The target is a winged helix-turn-helix transcriptional regulator.

Target sequence: MKKKLSDIVFKNVNPPDFKREISSSDLAEVLVQRLGLKRKESAARHATLLKRFLEQKRANTPMRIEQIAATLNVSSSQAYEEIRKWRTLNLVSMERVPVPGSGEYLKGYVLTGATINQLLEKVQSSVQGFLRATKRIAKDYDDQFAAEIARSGKPGASDAVKPSKKEEEDAEKDIN

Starting binder sequence: MSEKELRKKVIMLIDKDGDITLRFEQVEDGSPGFTLKEIVATGLMVADAFPEAKEVRLHYPVNEEDLEEEE

All structures and outcomes described here are computed predictions, and none has been measured.

## Candidate 1: L67->Q

L67, in the binder's second helix, rests against the target's K4. What happens when this leucine becomes a polar glutamine?

Predicted binding stays about the same, and the starting design is kept. Q67 holds no lasting contact with the target, which suggests that leucine's contact with K4 contributes little.

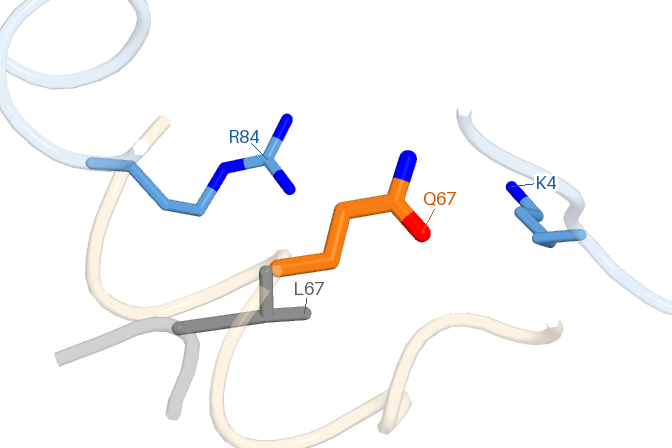
L67->Q beside target K4 and R84, with the old side chain in gray, the new one in orange and target residues in blue. In every panel, a dashed line is a polar contact in that particular model; only those that persist from model to model count as bonds in the text.

## Candidate 2: L67->E

Does a negative charge in place of the same leucine, next to the target's K4, make a difference?

The modelled interface is essentially unchanged, so the edit is dropped. E67 lies against the target's Y80 and forms a salt bridge with R84. Such a pair may gain little overall, since both charges also interact well with water.

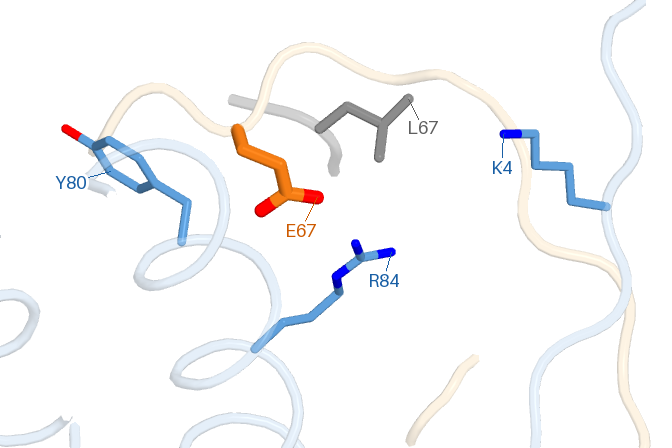
L67->E with target K4, Y80 and R84.

## Candidate 3: L58->F

L58, on the binder's third strand, makes a backbone hydrogen bond with the target's I8 and nestles against I8 and F10. How does a larger, aromatic phenylalanine fare here?

It is predicted to weaken binding greatly, and leucine stays. F58 keeps the backbone bond and the contact with F10 but loses the packing against I8. A flat, rigid ring probably fits this space less well than a branched side chain.

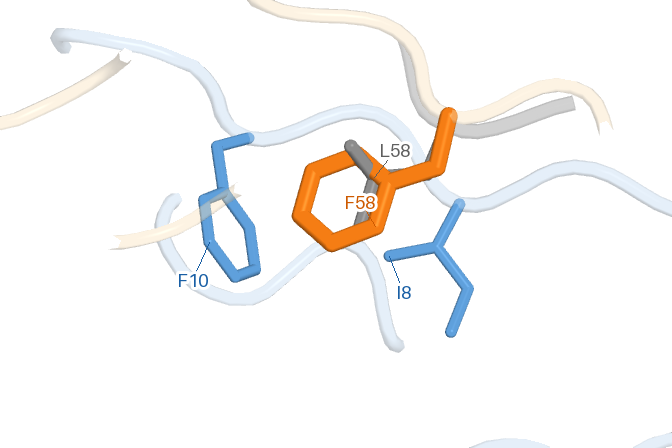
L58->F with target I8 and F10.

## Candidate 4: R57->V

Binder R57, on the same strand, lies against the target's D7 and V9 and forms a salt bridge with D7. What follows from swapping it for a short, uncharged valine?

Predicted binding hardly moves, and the edit is set aside. V57 touches only V9. Elsewhere, binder H59 loses contact with the target's L5, while binder E69 meets Y80. The salt bridge appears dispensable, though valine's preference for strands may offset its loss.

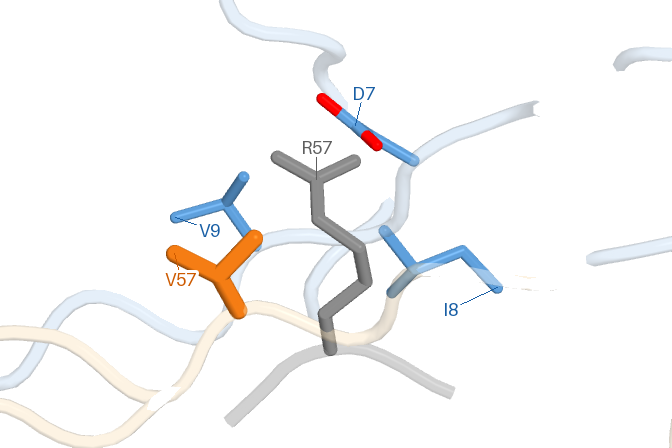
R57->V with target D7, I8 and V9.

## Candidate 5: L58->E

What does glutamate do in place of binder L58, which sits against the target's I8 and F10?

The modelled interface deteriorates sharply, and the edit is rejected. The binder has no reliable placement, so no new contacts can be described. A likely cause is the cost of taking a charge out of water and putting it among nonpolar side chains.

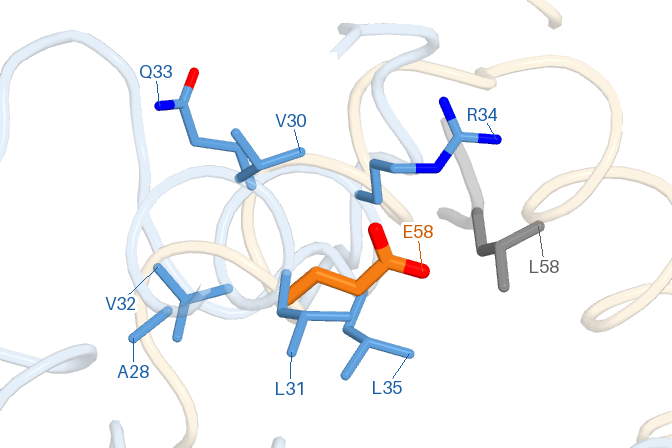
L58->E laid onto the earlier design's pose, with target residues including V30, L31, V32 and L35.

## Candidate 6: L44->E

L44, in the binder's first helix, touches the target's F10 and the helical residue V127. How does this position respond to glutamate?

Predicted binding is far weaker, so L44 remains. The prediction does not settle on a trustworthy complex. Neither F10 nor V127 can pair with a charge, so glutamate probably gives up hydrophobic packing and gets nothing in return.

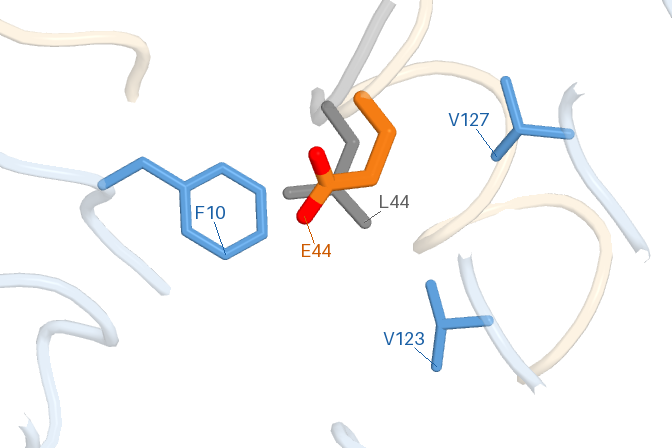
L44->E with target F10, V123 and V127.

## Candidate 7: L58->Y

Tyrosine offers both a ring and a hydroxyl group. What is its effect at binder position 58, where leucine meets the target's I8 and F10?

This edit is predicted to weaken binding severely and is discarded. How the binder would dock becomes uncertain. Together with phenylalanine, the result suggests that a ring is the wrong shape here, and the hydroxyl may add a polar group that lacks a partner.

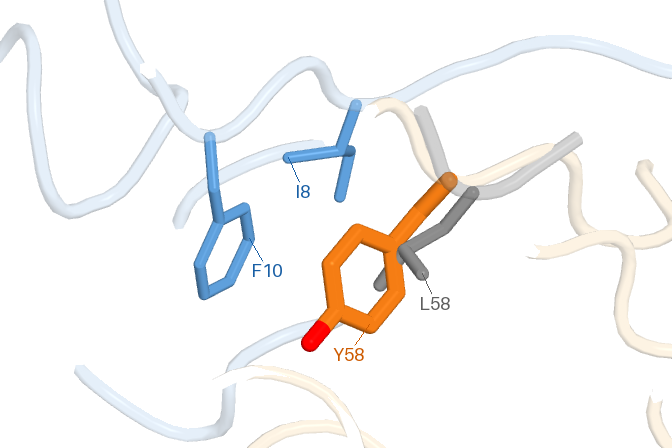
L58->Y with target I8 and F10.

## Candidate 8: P61->L

P61 ends the binder's third strand and touches the target's K3. Does replacing this rigid proline with leucine matter?

The modelled interface holds about level, and proline is retained. L61 reaches the target's L5 as well as K3. Binder E64 also gains a backbone hydrogen bond with the target's K2, and binder L67 meets R84. These additions may count for little because most lie near the target's N-terminus, which could be mobile.

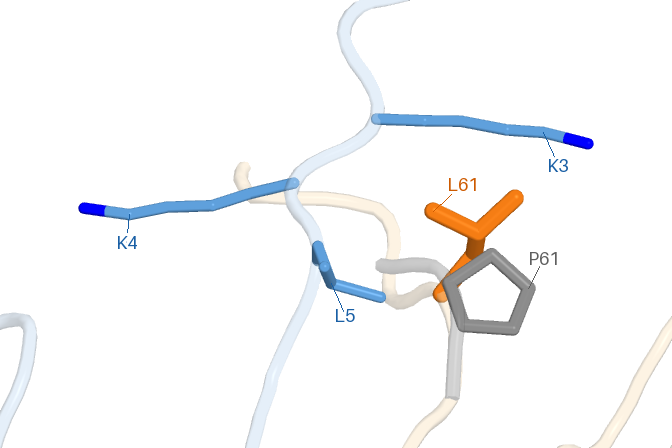
P61->L with target K3, K4 and L5.

## Candidate 9: L58->D

Aspartate is branched and close to leucine in size, but charged. How does it do in place of binder L58, against the target's I8 and F10?

Predicted binding is much weaker, and no dependable binding arrangement emerges. The edit is not kept. Taken together, the edits at this position suggest that it needs both leucine's shape and its nonpolar character.

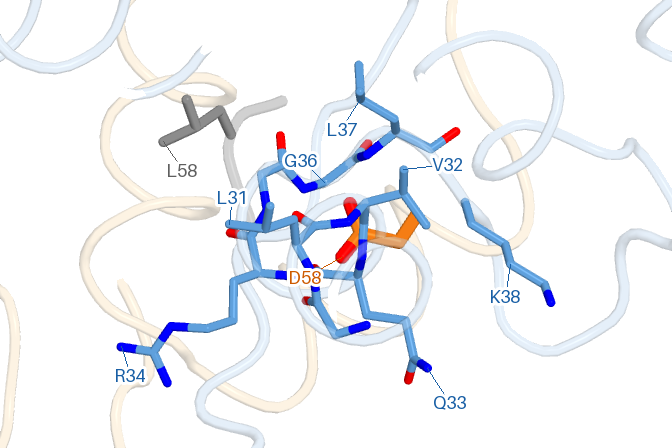
L58->D laid onto the earlier design's pose, with target residues including L31, V32, L35 and L37.

## Candidate 10: L44->R

Arginine has a long hydrocarbon stem and a positive tip. What happens when it replaces binder L44 beside the target's F10 and V127?

The modelled interface deteriorates badly, leaving the binder's position in doubt, and the starting design stands. Since glutamate fares similarly, the likely problem is burying a charge of either sign in this hydrophobic patch.

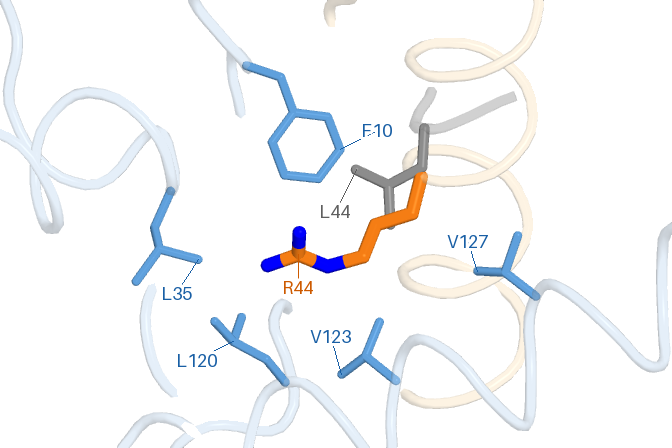
L44->R with target F10, L35, L120, V123 and V127.

## Candidate 11: H59->Q

Binder H59, on the third strand, leans on the target's L5. What changes if it becomes glutamine?

Very little changes in predicted binding, so histidine stays. Q59 only grazes the target's S6 and D7. The contact with L5 seems minor, and the binder appears much less selective here than at neighbouring position 58.

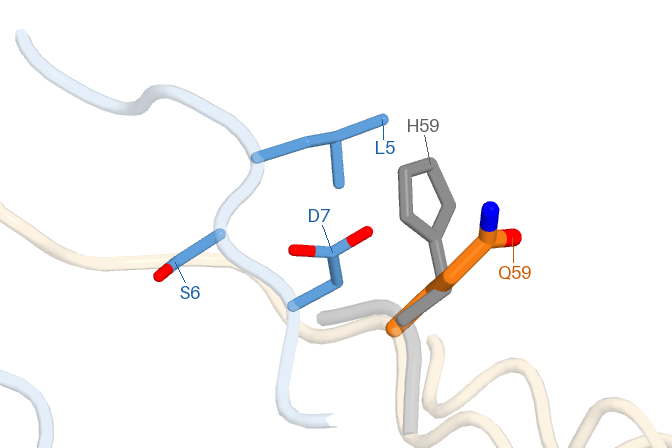
H59->Q with target L5, S6 and D7.

## Candidate 12: L44->F

What does an aromatic ring do at binder position 44, where leucine touches the target's F10 and V127?

Phenylalanine is predicted to strengthen binding, and this candidate becomes the best design so far. F44 keeps the contact with F10 and meets V123 instead of V127. The ring plausibly fills the hydrophobic space between the target's strand and helix more fully. The same substitution is predicted to weaken binding at position 58, so the room available seems to matter as much as hydrophobicity.

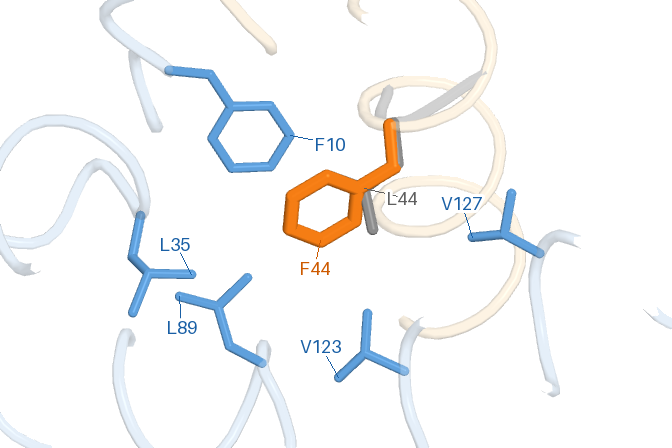
L44->F with target F10, L35, L89, V123 and V127.

## Candidate 13: E71->N

In the best design so far, the binder's C-terminal E71 just brushes the target's Y80 and K107. What is the effect of a shorter, neutral asparagine?

Predicted binding is about equal, and the edit is left out. N71 makes no persistent contact with the target. A loosely held chain end probably has little to lose.

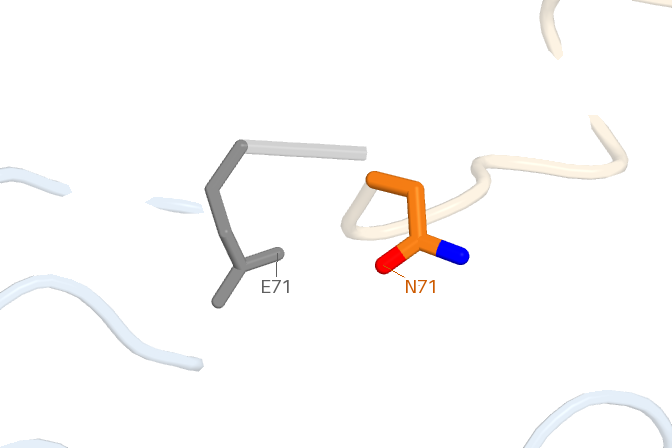
L44-edited binder before and after E71->N, the old binder laid onto the new pose, with no target residue close enough to be drawn.

## Candidate 14: L36->M

L36, in the binder's first helix, sits against the target's T88. How does a more flexible methionine compare?

The modelled interface is no better or worse to speak of, so the edit is not adopted. M36 still touches T88, while binder Y60 gains contact with the target's D7 and binder E70 forms a salt bridge with R84. Methionine probably just does the same job as leucine.

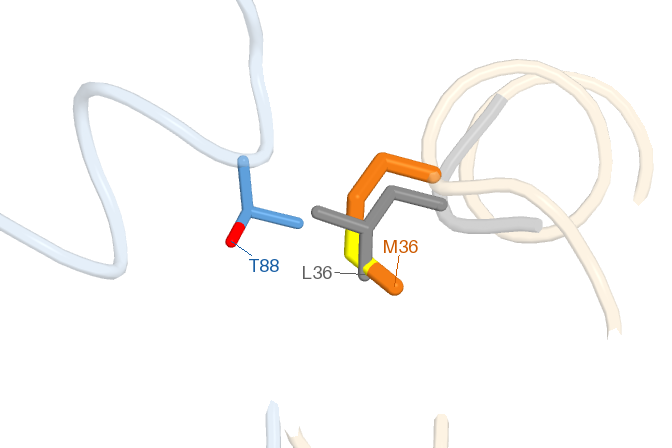
L36->M with target T88.

## Candidate 15: L36->N

What happens if binder L36, against the target's T88, becomes a small, polar asparagine in the design carrying F44?

Predicted binding is stronger, and the edit is kept. N36 still touches T88. Elsewhere, binder Y60 meets the target's D7, binder D66 forms a salt bridge with R87, and binder E69 rests against R87.

A polar amide may suit the partly polar threonine, or the acidic tail may settle better against the target. The contacts do not establish the cause, since salt bridges added in other candidates bring no predicted gain.

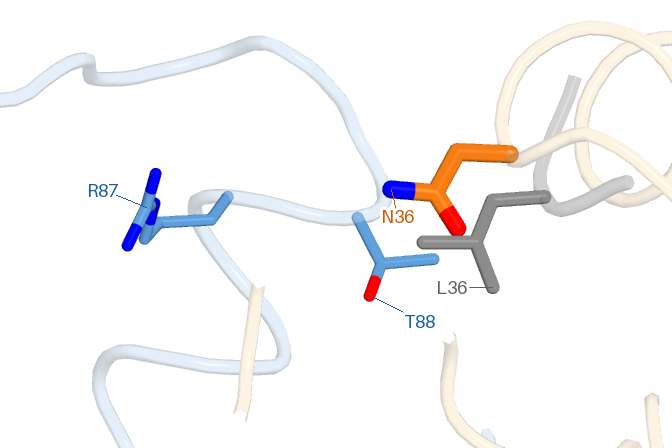
L36->N with target R87 and T88.

## What the target favors

The best design overall carries L44->F and L36->N, and its predicted binding is far stronger than that of the starting design.

Final binder sequence: MSEKELRKKVIMLIDKDGDITLRFEQVEDGSPGFTNKEIVATGFMVADAFPEAKEVRLHYPVNEEDLEEEE

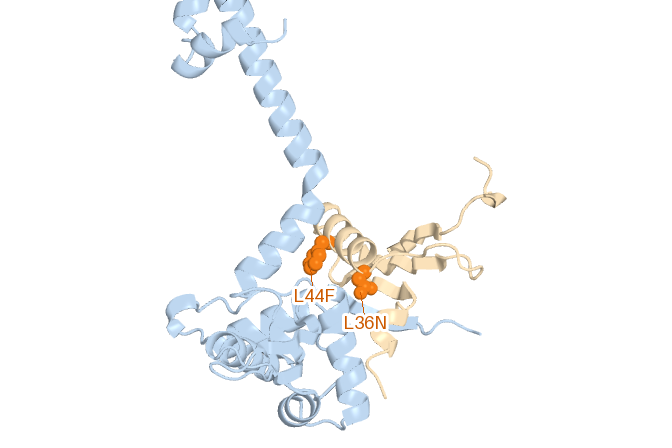
The whole final complex, with the target in pale blue, the binder in pale orange and the side chains that differ from the start as orange spheres.

The predictions favor a binder that pairs its third strand with the target's N-terminal strand. Binder V56, L58 and Y60 make backbone hydrogen bonds with the target's F10, I8 and S6. The binder's first helix adds V40 against T88 and L89, and M45 against V127, though neither position is tested here.

Around the rim, the predictions are more forgiving. Asparagine is favored at binder position 36, and the edits tried at 57, 59, 61, 67 and 71 make little difference. Binder D66, E69 and E70 pair with the target's R84 and R87, but an extra salt bridge or contact does not by itself assure stronger predicted binding.

The clearest preferences lie around the target's F10. The predictions favor leucine at binder position 58, against I8 and F10, and phenylalanine at position 44, against F10 and V123. They argue against aromatic or acidic side chains at 58, and against a charge of either sign at 44.